A surface that mixes greasy side chains with lysines and exposed backbone poses a double problem: a binder must cover the nonpolar parts without leaving polar groups stranded. The surface here belongs to a bacterial DUF4136 domain-containing protein, and its partner is a helical minibinder of 72 residues. Every structure and binding outcome below comes from computation rather than experiment.

Target sequence: MKNALPIVFFSASILLAGCGPSTRLVSSWNPKENVAKSYDKLAVAVLFPSISNRMITEEALTESLKSNNIKAVQTFDTFPLAGKAKEILSIAKKPEELKEKVKQKVIENKIDALMIVTLFDKKTEQRYVEGSGFTLGGTGFYGNGYYGNTYYGNLSPSYPGGSYYDYYTYSAYTISKPGYYVEDVIYYAECNLYDIASEKLIWTGQTKTVNLSSIEKEAAKFATIIANTLIEKNILIP

Starting binder: SSSADDGDLFHLYILYQQRDRVREAPKEDRAEMVRAVLDFVRNVIGSPDMEEAMRIIFAEVGDPAVDAVLRE

In silico complex, binder last:
Amino acid sequence: MKNALPIVFFSASILLAGCGPSTRLVSSWNPKENVAKSYDKLAVAVLFPSISNRMITEEALTESLKSNNIKAVQTFDTFPLAGKAKEILSIAKKPEELKEKVKQKVIENKIDALMIVTLFDKKTEQRYVEGSGFTLGGTGFYGNGYYGNTYYGNLSPSYPGGSYYDYYTYSAYTISKPGYYVEDVIYYAECNLYDIASEKLIWTGQTKTVNLSSIEKEAAKFATIIANTLIEKNILIP
Amino acid sequence: SSSADDGDLFHLYILYQQRDRVREAPKEDRAEMVRAVLDFVRNVIGSPDMEEAMRIIFAEVGDPAVDAVLRE
Repeated sequence: MKNALPIVFFSASILLAGCGPSTRLVSSWNPKENVAKSYDKLAVAVLFPSISNRMITEEALTESLKSNNIKAVQTFDTFPLAGKAKEILSIAKKPEELKEKVKQKVIENKIDALMIVTLFDKKTEQRYVEGSGFTLGGTGFYGNGYYGNTYYGNLSPSYPGGSYYDYYTYSAYTISKPGYYVEDVIYYAECNLYDIASEKLIWTGQTKTVNLSSIEKEAAKFATIIANTLIEKNILIP
Repeated sequence: SSSADDGDLFHLYILYQQRDRVREAPKEDRAEMVRAVLDFVRNVIGSPDMEEAMRIIFAEVGDPAVDAVLRE
């Protein structure tokens, strides 16, 4: 009884024509012993290979989280680029010194959660399943990897490293070239939520978008799905 | 107390991690990996300054195939 007639009678609102929505959640996972947590500052990083698409989606996600009373900020606002990379590099050339400085900056900014979103296309999905070594006999990406597979053998534990630093740069391997998206009909996005203090992945969700015709509309749908899911599954509390 | 160079610090650390992954990868995979990182720096980060820093960091791999990608 989920057809349009009962909804029309109940709310008098226009039910969206999207009974088969162009963007939907296909899989998610969280640790069994996860306890819902309230964060003081959740940073959102949408790692798309177009700056405009990144900004549109990052803003939509941040606003949807804020609409659910989650204290979210965009990483462009929190981690600005100052054009001092070469200067810093000339002074501090040891990776461990940089790592410690980054940890201090995260603490000073009081960021306690990090949400990272990556984008996979159809061609990247096939390469990832067949060529990346993540093809596990009937588990994870192989069976229903991008579609709502269970946590056992799924995407989350098989991504490089358990840390958000490693995942942040992993997106480079999921997208091959600018312009790649113009030819694709199906896109998958993965949203990973990390607790900064423990560095643990506390939730991951994968969405499927079919016929991406408007980035603004699909980004808003994506953002609503992610924010609502996190509240409904008691991953985040305000 | 966000500073103006917090993003620079973060991304430099990420580039060092990627350099180490390239260094540990089979030689035949390195060029493709470096190209992916370079495309990420160009299209996601969008910083010419960070791209120059990437060239400096990745030159330390000492692999002609990597150096060739960096000259693209």

The starting design serves as the running best until a variant displaces it.

## Variant 1: Y16W, Q18S and D49W

Due to Y16W, Q18S and D49W, the predicted interaction is undermined. In the running best, Y16 of helix 1 rests against target L89, P95 and L98, while Q18 hydrogen-bonds to target T169. In helix 3, D49 hydrogen-bonds to the target backbone at K84 and A85. Tryptophan adds bulk at two sites and serine shortens the reach at the third, but the variant has no reliable pose to show which matters.

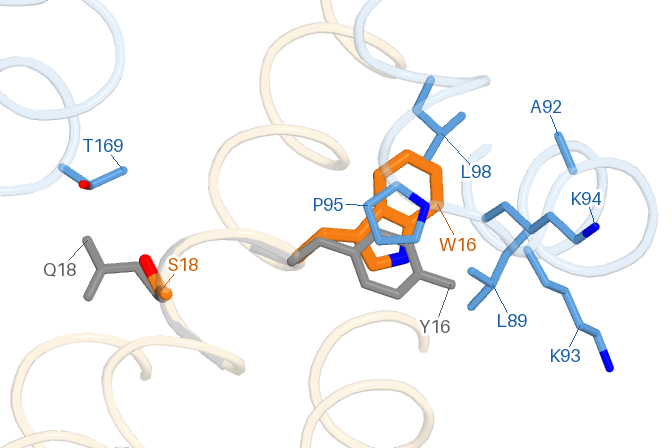
Y16W and Q18S laid onto the earlier pose near target L89, P95, L98 and T169, with old side chains gray, new ones orange and target residues blue. These views use one predicted model apiece and draw its polar contacts as dashes; only those that persist from model to model count as bonds in the text.

## Variant 2: F10R

Predicted binding by the F10R variant trails that of the running best. F10, in helix 1, lies against the target's aromatic F79 and Y168. The arginine variant cannot be placed with confidence, plausibly because it puts a charge where a nonpolar ring fits.

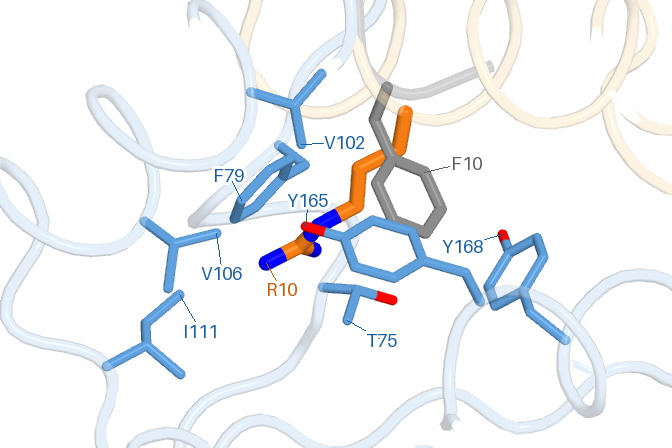
F10R laid onto the earlier pose, with target F79, Y165 and Y168.

## Variant 3: V37L

Introducing V37L into the binder decreases its predicted affinity for the target. V37, in helix 2, has no lasting target contact, and the variant's pose is uncertain, so contacts offer no explanation. The larger leucine might disturb the binder's own packing.

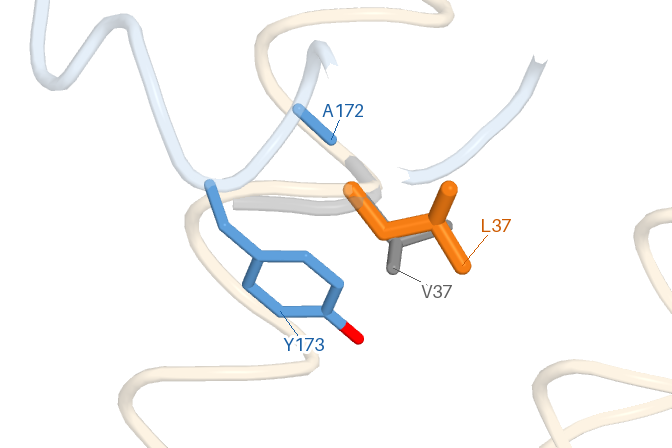
V37L laid onto the earlier pose, with target A172 and Y173.

## Variant 4: E52R

For E52R, the forecast is likely worse binding. E52, in helix 3, lies alongside target K86. No dependable pose emerges, but repulsion is a reasonable inference, since arginine brings a positive charge toward the lysine.

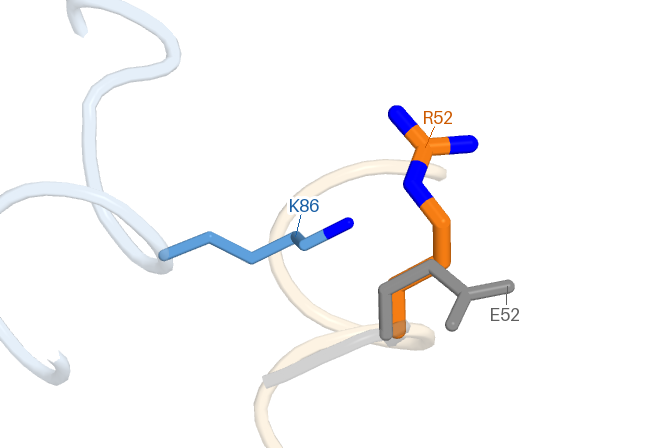
E52R laid onto the earlier pose, with target K86.

## Variant 5: F10M, Q18P and I57L

With F10M, Q18P and I57L applied, binding is predicted to be reduced. Methionine removes the ring that meets target F79 and Y168. Proline cannot reproduce the Q18 hydrogen bond to target T169 and may distort helix 1. Leucine reshapes the helix 3 side chain touching target L89. The pose is unresolved, and any of the three could contribute.

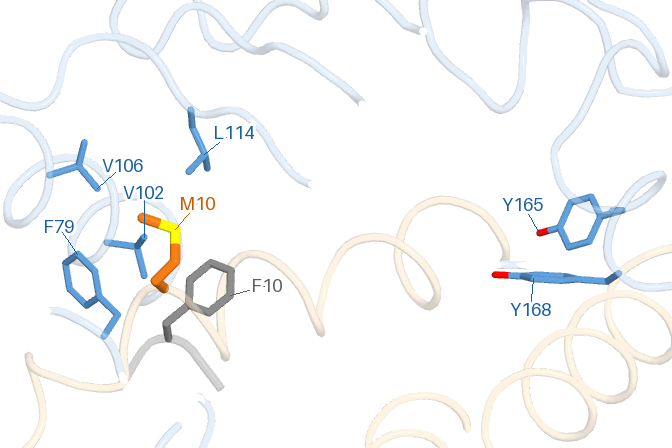
F10M with target F79, Y165 and Y168.

## Variant 6: I14T

The modelled interaction between the target and the I14T variant suffers. I14, in helix 1, nestles against target Y165 and T169. Threonine is also branched, but smaller and more polar. Lost nonpolar surface is a likely cause, although the variant's placement is too uncertain to confirm it.

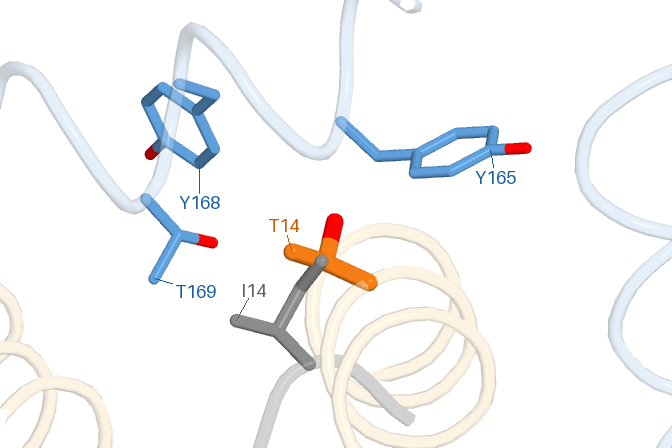
I14T with target Y165, Y168 and T169.

## Variant 7: Q18E and A36H

Due to Q18E and A36H, the computed interaction is weakened. Glutamate removes the donor group of Q18, which hydrogen-bonds to target T169. Histidine may crowd the spot where little A36, in helix 2, meets target Y173. No trustworthy pose results. All three Q18 replacements so far come with other changes, so none isolates that residue's role.

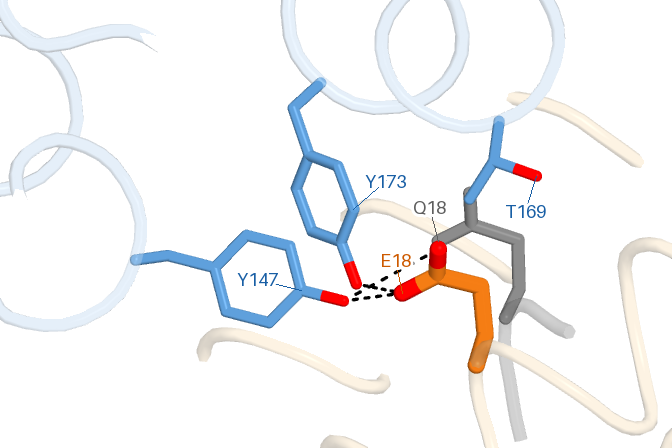
Q18E with target Y147, T169 and Y173.

## Variant 8: D5S, Y16F and I56E

Predicted binding by the D5S, Y16F and I56E variant surpasses that of the running best. Position 5, in the opening loop, trades contact with target I88 for K84. F16 keeps the tyrosine's contacts with target L89, P95 and L98, suggesting that this nonpolar patch needs no hydroxyl. E56, in helix 3, still touches target L89 and adds an acid to a lysine-rich region. Credit cannot be divided, and all three replacements are carried forward.

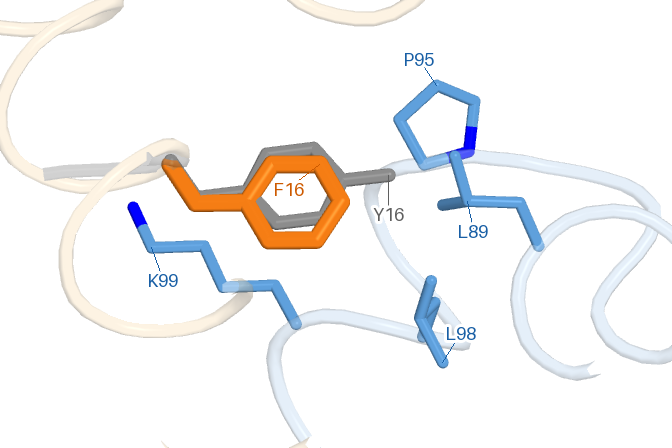
Y16F with target L89, P95, L98 and K99, the old binder laid onto the new pose.

## Variant 9: Y13L, D49E and E52Y

Introducing Y13L, D49E and E52Y sharply decreases predicted affinity. In the running best, Y13 of helix 1 touches target V102, D49 hydrogen-bonds to the target backbone at K84 and A85, and E52 forms a salt bridge with target K86. The variant, which finds no convincing pose, shrinks the first, lengthens the second and neutralizes the third. Both E52 replacements remove the acid, a possible shared cause.

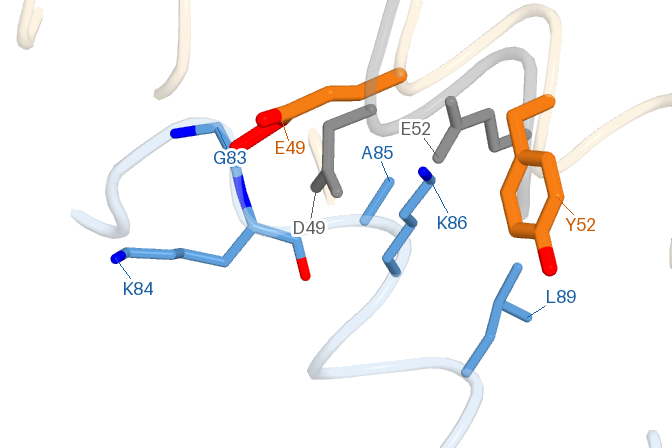
D49E and E52Y with target G83, K84, A85, K86 and L89.

## Variant 10: A4L

For A4L, the expectation is weaker binding. A4, in the opening loop, only grazes target P80 and A82. Leucine offers more nonpolar surface, yet the complex is no longer modelled with confidence. Such faint contacts do not explain the loss.

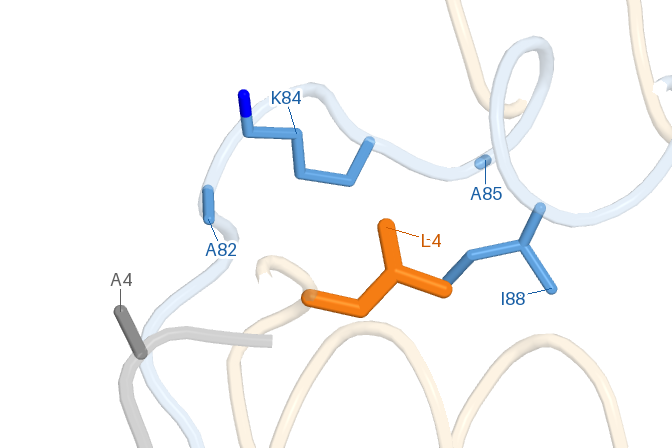
A4L laid onto the earlier pose, with target A82, K84, A85 and I88.

## Variant 11: L9Q, V37H and N43L

With L9Q, V37H and N43L applied, predicted binding is greatly reduced. L9, in helix 1, sits against target I88 and K105, where glutamine's polar amide may be a poor substitute. In helix 2, V37 has no persistent target contact and N43 merely brushes target S176. The pose is undefined, and L9Q cannot take sole blame, especially as V37L is unfavorable by itself.

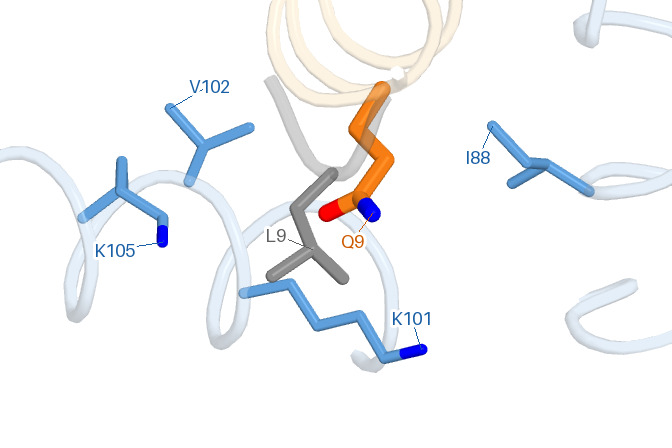
L9Q with target I88, K101, V102 and K105.

## Variant 12: S1A and R21Q

The modelled interaction between the target and the S1A and R21Q variant suffers badly. S1, at the chain's tip, makes no regular target contact. R21, in helix 1, leans on target Y165 and forms a salt bridge with target D166. Neutral glutamine cannot supply that pairing, making it the likelier culprit, though it is not tested alone and the pose is unreliable.

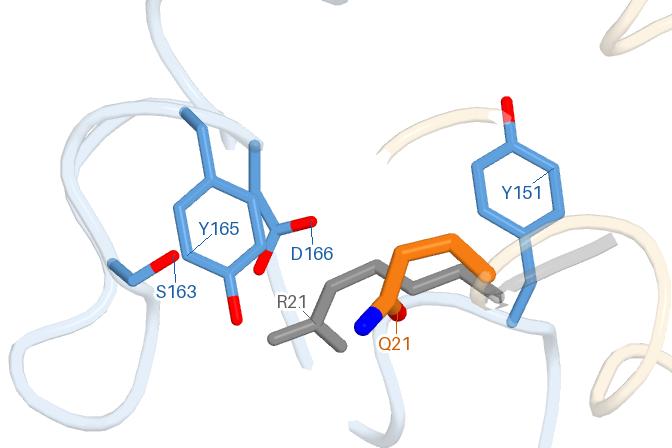
R21Q laid onto the earlier pose, with target Y165 and D166.

## Variant 13: E32P

Due to E32P, the predicted interaction is undermined. E32, in helix 2, hydrogen-bonds to target Y173. Proline loses that bond and lacks the backbone NH that a helix normally uses. Either could matter, and no secure pose is available to distinguish them.

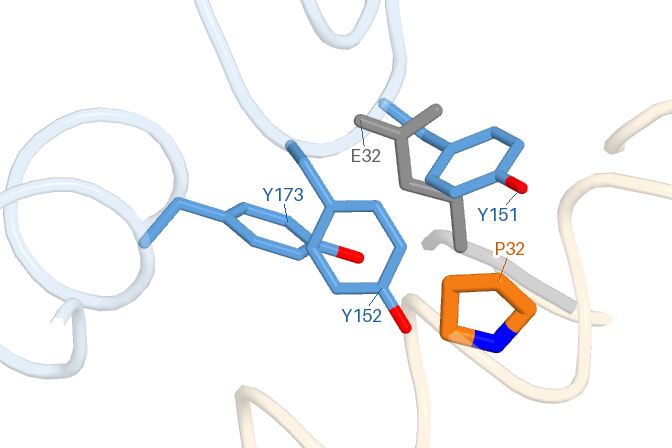
E32P with target Y151, Y152 and Y173.

## Variant 14: H11Y and N43E

Predicted binding by the H11Y and N43E variant far surpasses that of the running best. In helix 1, H11 touches target L81 and hydrogen-bonds to target Y168. The longer Y11 keeps L81 but bonds to target R54, so it plausibly serves both a nonpolar and a polar neighbor. Position 43 exchanges a glancing contact with target S176 for packing against P49.

The pose also shifts. Binder L9, F10 and Y13 gain target V102, T75 and L114, respectively, while binder I14, F16 and Q18 lose target Y165, L89 and T169. The benefit may lie in this reseating, and neither replacement can claim it alone. Both are carried forward.

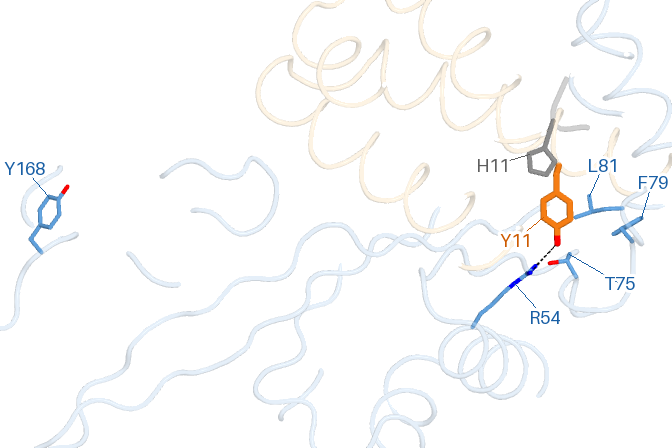
H11Y with target R54, L81 and Y168.

## Variant 15: E32R

Introducing E32R increases predicted affinity. In the shifted pose, E32 lies against target D121, acid beside acid. R32 forms a salt bridge with D121 and also touches target F120, while binder I14 gains contact with target L114. Turning repulsion into attraction probably explains the gain, and arginine, unlike proline, suits a helix. E32R is carried forward.

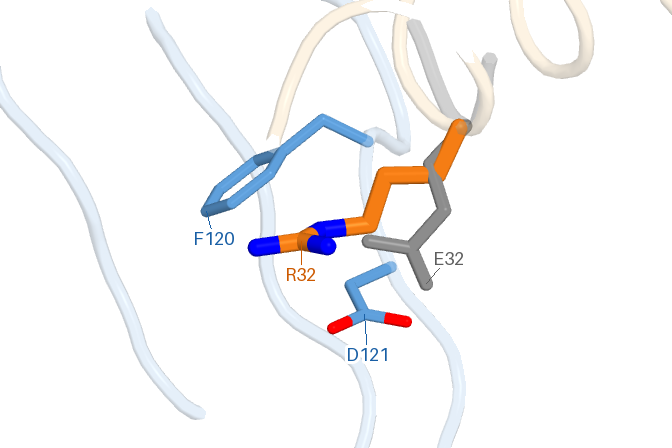
E32R with target F120 and D121.

## Variant 16: D8V, R32Y and D49Y

For D8V, R32Y and D49Y, the prediction is much worse binding. D8, in helix 1, hydrogen-bonds to the target backbone at A82, G83 and K84. V8 touches target L81, K84, A85 and I88 but makes none of those bonds. Y49 likewise gives up the backbone bonds of D49, touching target K86 instead. Y32 stays against target F120 and D121 without the salt bridge.

The pose shifts, with binder A4 gaining target A82 and binder L12, E43 and E52 losing target A85, P49 and K86. New packing apparently cannot repay the lost polar interactions, though the three effects cannot be separated.

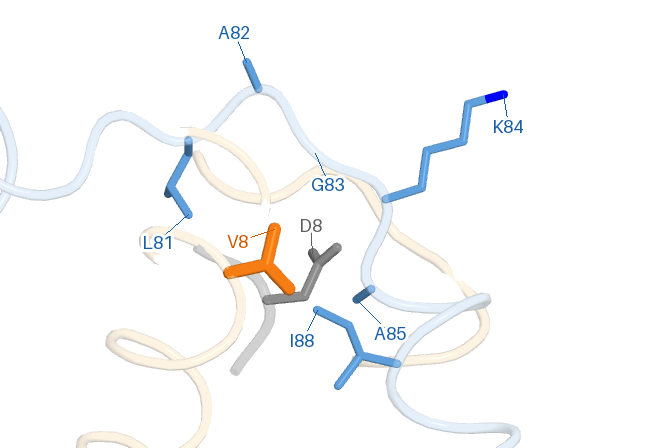
D8V with target L81, A82, G83, K84, A85 and I88.

## What the target asks of a binder

The best design overall is variant 15, which carries D5S, H11Y, Y16F, E32R, N43E and I56E. It has a confidently modelled interface and is predicted to bind far better than the start.

Final binder: SSSASDGDLFYLYILFQQRDRVREAPKEDRARMVRAVLDFVREVIGSPDMEEAMREIFAEVGDPAVDAVLRE

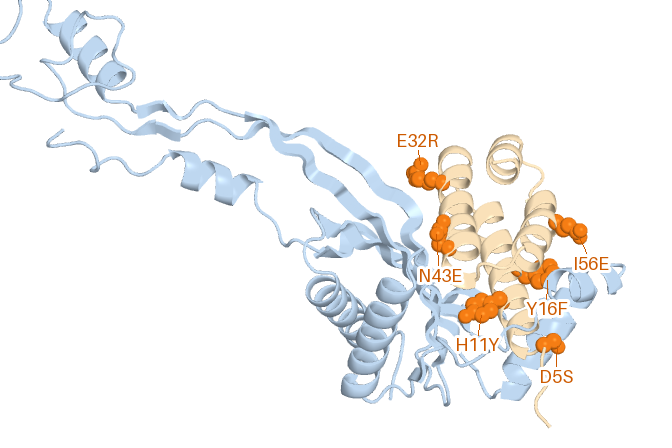
The final complex, with the target pale blue, the binder pale orange and side chains that differ from the start as orange spheres.

The predictions favor a nonpolar and aromatic face on helix 1. Binder L9, F10, L12, Y13, I14 and F16 cover a target surface that includes F79, I88, L98, V102, L114 and I116. Single replacements support keeping positions 10 and 14 hydrophobic, though both tests precede the shift in pose. At position 11, tyrosine pairs a ring against target L81 with a hydrogen bond to R54. Binder F40 and V44 extend the interface over target residues 47 to 51.

Around this face, the models favor matched polar groups. Short acids at binder positions 8 and 49 grip the target backbone from A82 to A85, and binder G7 bonds backbone to backbone with target P80. Binder R32 pairs with target D121, R21 now with target E190, and the acids E52 and E56 sit by target K86.

The predictions argue against like charges facing each other, proline within the helices, and trading backbone hydrogen bonds for bulk. Larger side chains at binder positions 4 and 37 also fare poorly, despite little or no target contact. Charges are best chosen for the current pose, since a shift can give a residue entirely new neighbors.